A minibinder against a Flavobacteriales T9SS sorting domain

An arginine on a strand of the target reaches toward both of the helices that the binder brings to this site, with leucine and valine side chains nearby. The target is a T9SS type A sorting domain-containing protein from a Flavobacteriales bacterium, possibly just one domain of it, and the binder is a 79-residue minibinder. Every complex here is a computed model, and every binding outcome is a prediction drawn from those models, not a measurement.

Target sequence: MDVEICTGVTENLSLRGIEVYPNPNQGQFTVSLYLLADTRVQLTLFDALGKQVYTENAMATNGNWRHAMELEGLAKGLYTLNIDLEGRRFARRLVVQ

Starting binder: SPSLEELAAFVRGFELDKEDLRRELRENPSLEPIERARRNFEGVWSYLQGVEFPPEDRARLEAMHREMMALFERLRAAQ

Computed backbone of the complex, before any changes:
């Protein structure tokens, strides 16, 4: 029996939704993913200057995955949350107030 | 103050946000990605309304807002 080595491209259909809330927030927010398969996630937060201020790896289970983030010491302003789903990059703009 | 940094960050993210929405729609062709993108954009926009910008920068931001709203409408109509 031959097992095909997956390139990852055919798995683009595993994601059904991305939302990050609340926005604005005070460093506490939820990353909500709707996934059709268990997926490795890397979350990376950048400030307005593009400096990485936080990163985290997680295993997101299929279905509705809600991941609470509680970050302290963030300056007020505009941030970018990078959400990497096994090489598929998405981003959300966040406001910390 | 932070208005210059926030303008630059918003401008950098504007094109990326449009591309992310298009990519998300390829994975989920429905109204949901559009409504989620609108909610996120509205949160950012509400914050920017409270930041003081020079008039020319404000005018630029308003034009970008109109462009993004028009994109949301076009994408909704195409679903």
């Amino acid at each position: 029996m031959d097992v095909e080595i997956c390139t990852g491209v055919t798995e683009n259909l595993s994601l059904r939704g991305i939302e990050v809330y609340p926005n604005p927030n005070q460093g506490q927010f939820t990353v909500s993913l709707y996934l059709l398969a268990d997926t490795r996630v890397q979350l990376t937060l950048f400030d307005a200057l593009g400096k990485q201020v936080y990163t985290e790896n997680a295993m997101a289970t299929n279905g509705n995955w809600r991941h609470a983030m509680e970050l302290e010491g963030l300056a007020k302003g505009l941030y970018t949350l990078n959400i990497d789903l096994e090489g598929r990059r998405f981003a959300r703009r966040l406001v910390v107030q | 103050s932070p208005s210059l940094e926030e303008l630059a960050a918003f401008v950098r993210g504007f094109e990326l946000d449009k591309e992310d929405l298009r990519r998300e729609l390829r994975e989920n062709p429905s109204l949901e990605p559009i409504e989620r993108a609108r909610r996120n954009f509205e949160g950012v926009w509400s914050y920017l309304q409270g930041v003081e910008f020079p008039p020319e920068d404000r005018a630029r931001l308003e034009a970008m807002h109109r462009e993004m709203m028009a994109l949301f409408e076009r994408l909704r109509a195409a679903q």

That arginine is the target's Arg93. At the start, Asp17 on the binder's first helix forms a salt bridge with it, while on the second helix Asn40 hydrogen-bonds to its backbone and Val44 lies against it. Each round mutates the best design so far and is compared with that design.

Round 1 is Arg12Asn, which makes for an essentially unchanged binder in the prediction. On the first helix, Arg12 donates a hydrogen bond to the backbone of the target's loop residue Ala48, whereas the shorter asparagine finds no lasting partner. That bond appears dispensable. The starting design stays in place.

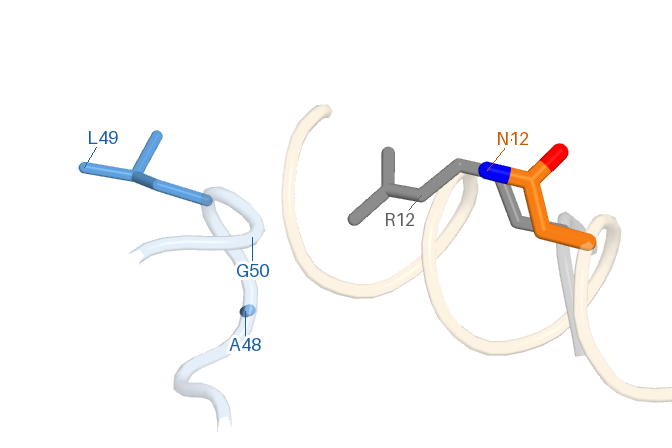
Arg12Asn beside target Ala48, Leu49 and Gly50, with the old side chain in gray, the new one in orange and target residues in blue. Dashes in these pictures mark polar contacts in a single prediction; the discussion ignores those that don't recur across predictions.

If the binder takes on Gly13Ala in round 2, its engagement with the target will likely be impaired. Gly13, on the first helix, only grazes the target's Arg93. The added methyl presses against that arginine, and binder Ala9 loses contact with target Ala48. Alanine usually suits a helix, but here there may be no room for it. Glycine stays.

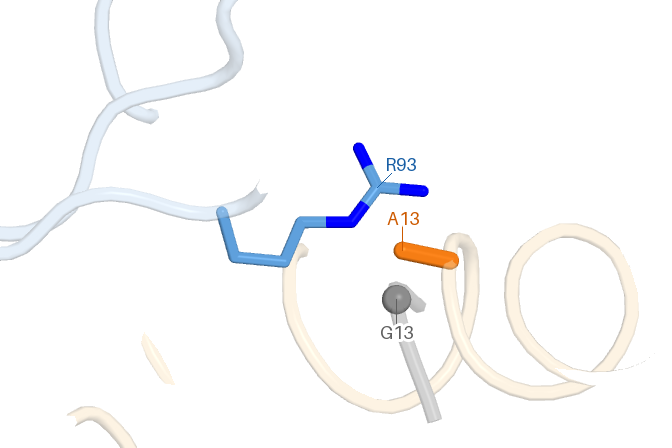
Gly13Ala next to target Arg93.

According to the prediction, round 3's Asp20Asn+Arg36Asp variant binds worse than the best design so far. Asp20, on the first helix, rests on target Phe90 and hydrogen-bonds to the backbone of Ala91, while Asn20 hardly reaches Ala91. On the second helix, Arg36 lies against target Glu19. Aspartate there gains a salt bridge to target Arg92 and a bond to the Val20 backbone, but puts a negative charge beside Glu19, and the binder shifts. Either mutation could be responsible, and neither is kept.

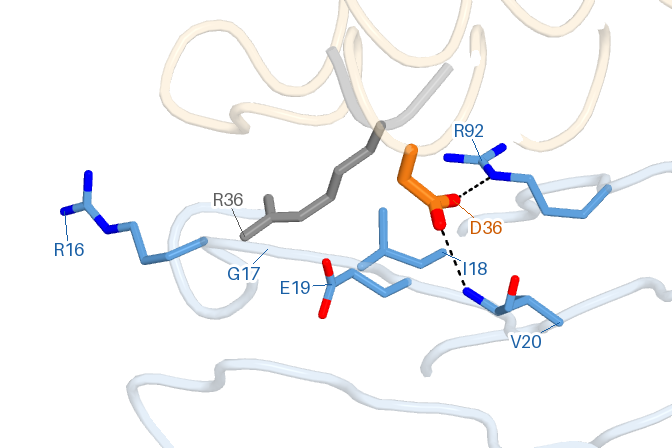
Arg36Asp among target Ile18, Glu19, Val20 and Arg92.

In round 4, Asn28Asp+Asn40Glu+Val44Asp is predicted to reduce affinity sharply, and no reliable bound arrangement emerges. Before mutation, Asn28 in the binder's loop bonds to the backbone of target Arg16, Asn40 bonds to that of Arg93, and Val44 lies on Leu78 and Arg93. Burying a carboxylate in the valine's place is plausibly costly, but the three new acids cannot be judged separately. All are dropped.

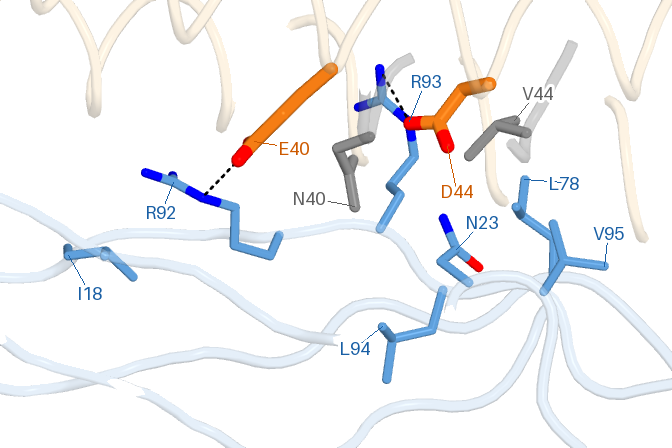
Val44Asp and Asn40Glu near target Asn23, Leu78, Arg93 and Val95.

Round 5 is Asn40His, which makes for a better predicted binder. Histidine keeps the asparagine's hydrogen bond to the target's Arg93 backbone, adds bonds to the Val20 backbone and to Asn23, and packs against Asn23 and Arg92. Its ring can both donate and accept hydrogen bonds, and it seems to fill this polar space more fully. On the binder, Pro2 and Phe10 also settle onto target Leu78, and Glu6 onto Leu49. His40 is carried forward.

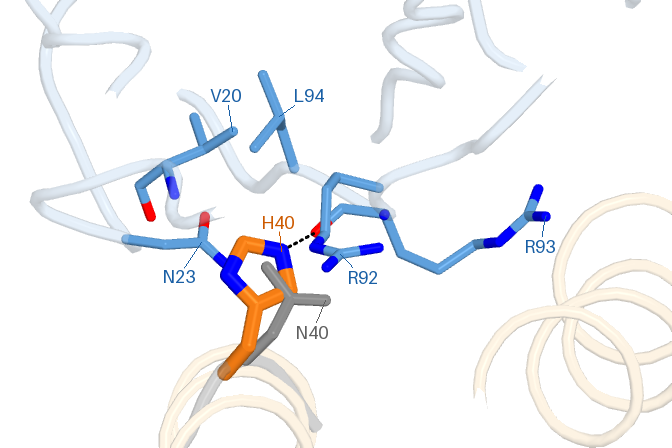
Asn40His with target Val20, Asn23, Arg92 and Arg93.

With Asp17Glu in round 6, engagement with the target will likely be severely impaired. Glutamate keeps the salt bridge to target Arg93 and even adds a bond to its backbone, so the local contacts do not explain the drop. Elsewhere, binder Pro2 and Glu6 leave target Leu78 and Leu49, and His40 loses its bond to Asn23. The extra methylene may disturb how the helix sits. Asp17 stays.

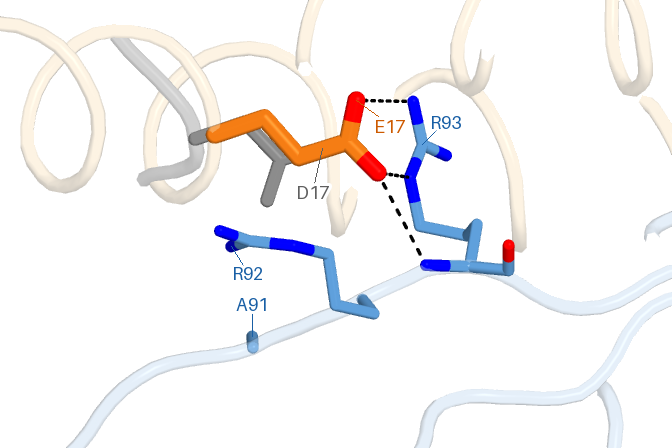
Asp17Glu beside target Ala91, Arg92 and Arg93.

The prediction for round 7 has Asp20Asn, now alone, binding far worse than the best design so far. Asparagine still lies on target Phe90 and touches Ala91, but the hydrogen bond to the Ala91 backbone is gone, and binder Pro2 and Glu6 lose contacts. An amide is a weaker acceptor than a carboxylate and offers no charge to this arginine-rich stretch, which may account for the loss. Asp20 stays.

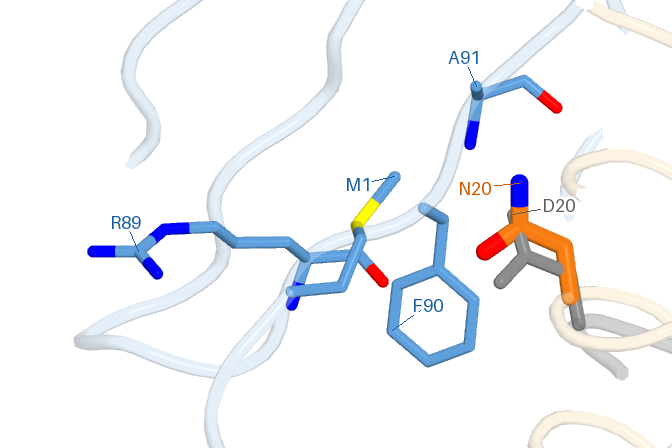
Asp20Asn near target Arg89, Phe90 and Ala91.

Round 8's Val44Ile+Tyr47Phe is predicted to enhance affinity. Both positions are on the second helix. Val44 touches target Arg93 and Val95, while isoleucine touches only Arg93. Phenylalanine lies on Leu78 and Val95 just as tyrosine does. Binder Phe10 also reaches target Leu94, and His40 gives up its bond to Asn23. A more hydrophobic pair may suit this patch, though the contacts say little and neither mutation is tested alone. Both are carried forward.

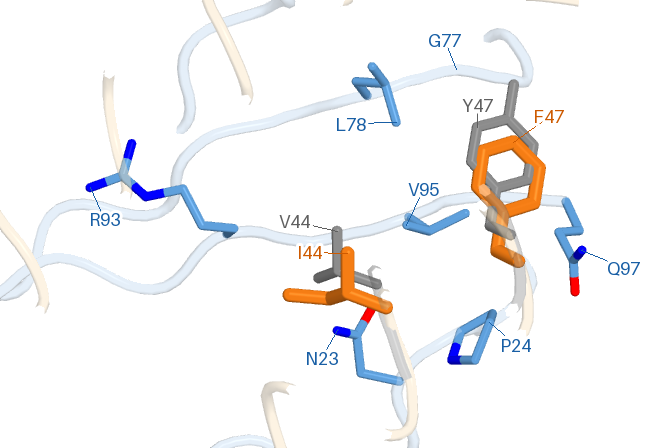
Tyr47Phe and Val44Ile by target Gly77, Leu78, Arg93 and Val95.

Round 9 tries Asp17Glu on this updated design, and it makes for a much worse binder in the model. Glutamate again holds the salt bridge to target Arg93 and bonds to its backbone, now touching Arg92 too. However, binder Phe10 leaves target Leu94, and Arg36 loses a salt bridge to Glu19. Matching the charge is apparently not enough, and the mutation is discarded.

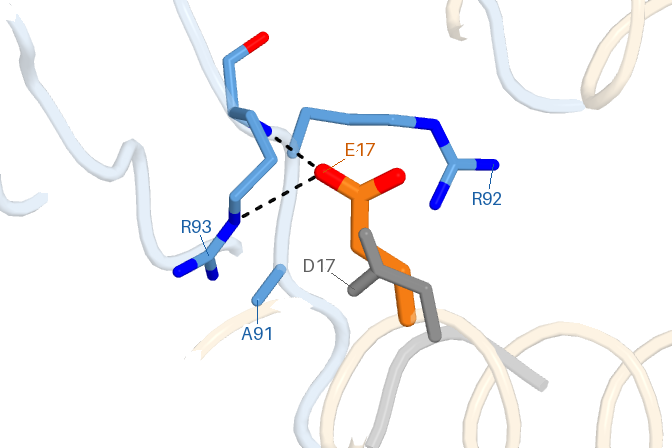
Asp17Glu with target Ala91, Arg92 and Arg93.

If the binder takes on Phe10Tyr in round 10, its engagement will likely be greatly weakened. Phe10, on the first helix, nestles against target Leu78, Arg93 and Leu94. Tyrosine packs only against Leu78, with a backbone hydrogen bond to Arg93. Binder Gly13 loses its own backbone bond to Arg93, and the Arg36 salt bridge breaks. The hydroxyl seems hard to accommodate in this particular pose, and the mutation is not kept.

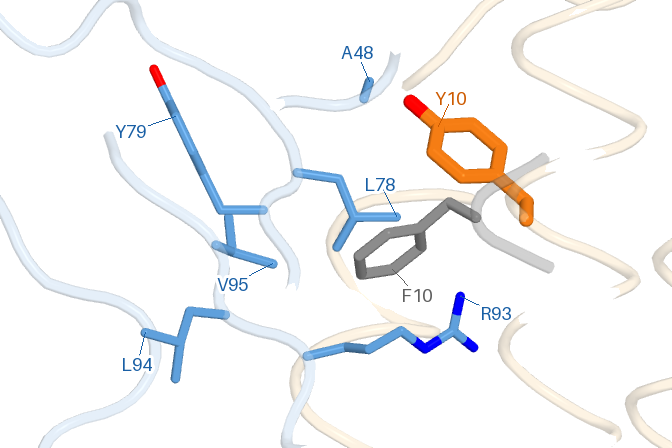
Phe10Tyr among target Ala48, Leu78, Arg93 and Leu94.

According to the prediction, round 11's Glu6Leu+Asp17Glu variant binds far worse. Glu6, early in the first helix, lies against the target's Ala48 and Leu49 loop. Leucine contacts target Leu78 instead, while binder Pro2 and Phe10 both lose that residue. Glu17 keeps its bridge to Arg93. Since Asp17Glu fares badly alone, the leucine's own effect is unclear. Neither is kept.

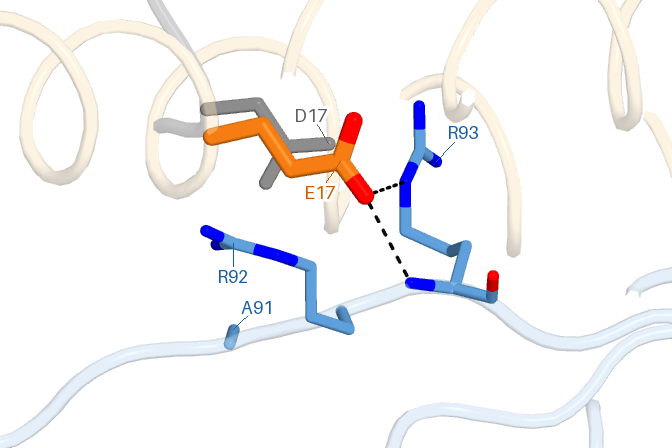
Asp17Glu against target Arg92 and Arg93.

Gly13Ala+Asp17Glu, in round 12, is predicted to cut affinity drastically, and the model cannot place the binder with confidence. In the best design so far, Gly13 makes a backbone hydrogen bond to target Arg93 and Asp17 pairs with its charge. Enlarging both, one helical turn apart, probably crowds the arginine. Both are dropped.

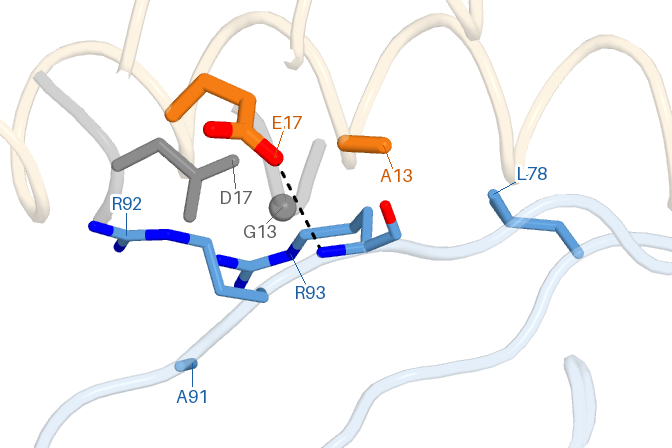
Asp17Glu and Gly13Ala near target Leu78, Arg92 and Arg93.

Round 13 is Phe10Tyr+Leu16Ala+Asp17Glu, which makes for a far worse predicted binder. Tyr10 merely brushes target Leu78 and Arg93, where phenylalanine packs against them. Position 16, on the first helix, has no steady target contact as either residue, and Glu17 retains the salt bridge. With two mutations that are each costly alone, little can be learned about Leu16Ala. The best design so far stands.

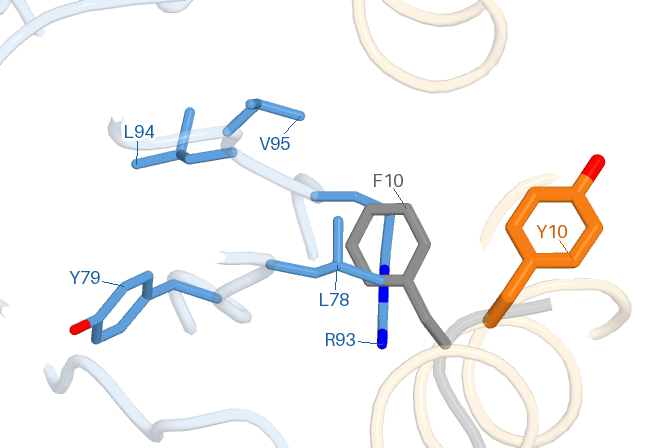
Phe10Tyr beside target Leu78, Arg93 and Leu94.

With Asp17Ser in round 14, engagement will likely be badly impaired, and no dependable pose is found. Serine is short and neutral, so it cannot replace the salt bridge to target Arg93. Taken with the glutamate results, this suggests that both the charge and the length of aspartate matter. Asp17 stays.

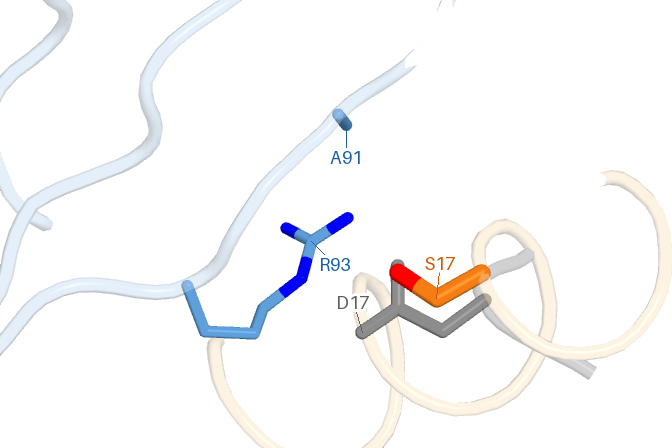
Asp17Ser by target Ala91 and Arg93, with the variant laid onto the earlier design's pose.

The prediction for round 15 has Phe10Leu+Glu27Met binding much worse. Leu10 keeps target Leu78 but lacks the ring's contacts with Arg93 and Leu94. At the far end of the first helix, methionine trades Glu27's salt bridge to target Arg88 for packing on Leu15 and Phe90. Either loss could matter, and both mutations are dropped.

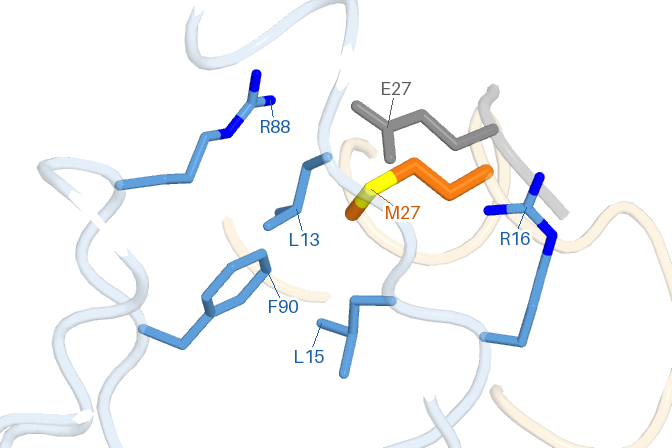
Glu27Met among target Leu15, Arg88 and Phe90.

Round 16's Phe10Met+Arg36Ser is predicted to reduce affinity steeply. Of the phenylalanine's target partners, Met10 keeps only Leu78. Ser36 hydrogen-bonds to target Arg92 and the Ile18 backbone, but gives up the salt bridge to Glu19. The binder shifts, and Asp20 loses its bond to target Ala91. The blame cannot be divided, and neither mutation is kept.

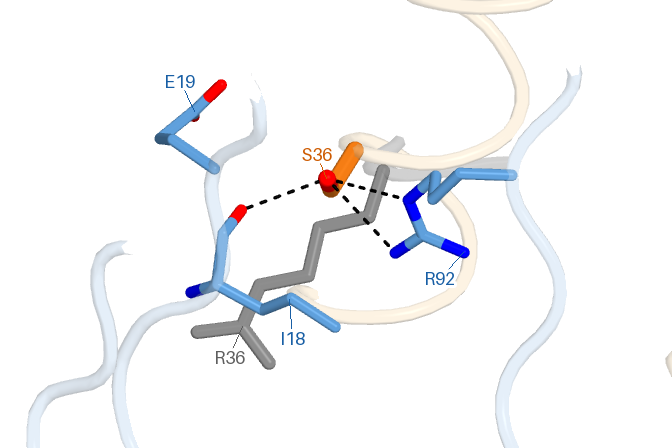
Arg36Ser near target Ile18, Glu19 and Arg92, with the old binder laid onto the new pose.

Round 17 is Phe10Tyr+Arg12Gln+Pro33Asn, which makes for a better binder in the prediction. The pose shifts, and Tyr10 lies on target Ala48 and Leu78, leaving the phenylalanine's contacts with Arg93 and Leu94. Position 12 has no lasting contact before or after. On the second helix, Asn33 hydrogen-bonds to the backbone of target Arg16, where proline had no steady partner. Binder Asp17 adds a bond to the Arg93 backbone, and Asp20 gains a salt bridge to that arginine. The new pose may accommodate a tyrosine that was costly alone, but no single mutation can be credited. All three are kept.

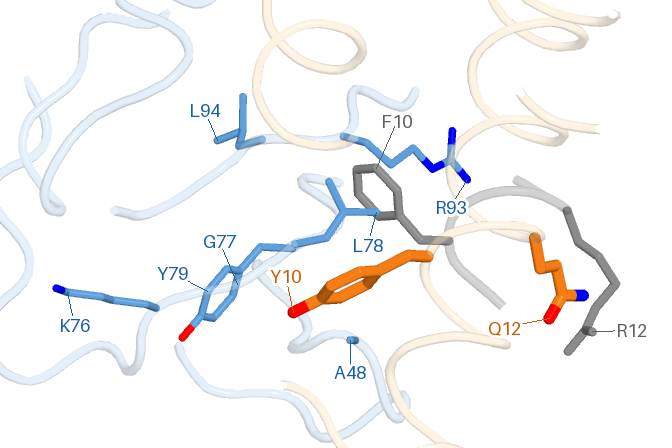
Phe10Tyr and Arg12Gln near target Ala48, Leu78, Arg93 and Leu94.

The best design overall carries Phe10Tyr+Arg12Gln+Pro33Asn+Asn40His+Val44Ile+Tyr47Phe. It is predicted to bind far better than the start, with a confidently modeled interface.

Final binder: SPSLEELAAYVQGFELDKEDLRRELRENPSLENIERARRHFEGIWSFLQGVEFPPEDRARLEAMHREMMALFERLRAAQ

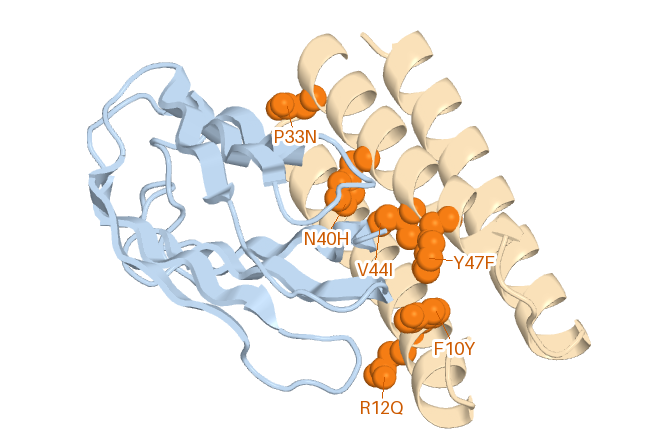
The whole final complex, with the target in pale blue, the binder in pale orange and side chains that differ from the start as orange spheres.

The predictions favor a binder built around the target's Arg93: aspartate at binder position 17 to pair with it, another aspartate at 20, glycine at 13 to leave room, and histidine at 40 to bond to its backbone. They favor Ile44 and Phe47, as a pair, over the surface from target Arg93 to Val95, and an aromatic ring at 10 against Leu78, with tyrosine succeeding only alongside Gln12 and Asn33. Arginine at 36 complements target Glu19, although it is never changed alone, while position 12 appears tolerant.

The predictions argue against lengthening or neutralizing Asp17, turning Asp20 into an amide and adding bulk at 13. Less certainly, because these changes come only in combinations, they disfavor a nonaromatic residue at 10, an acid or serine at 36, and acids at 40 and 44.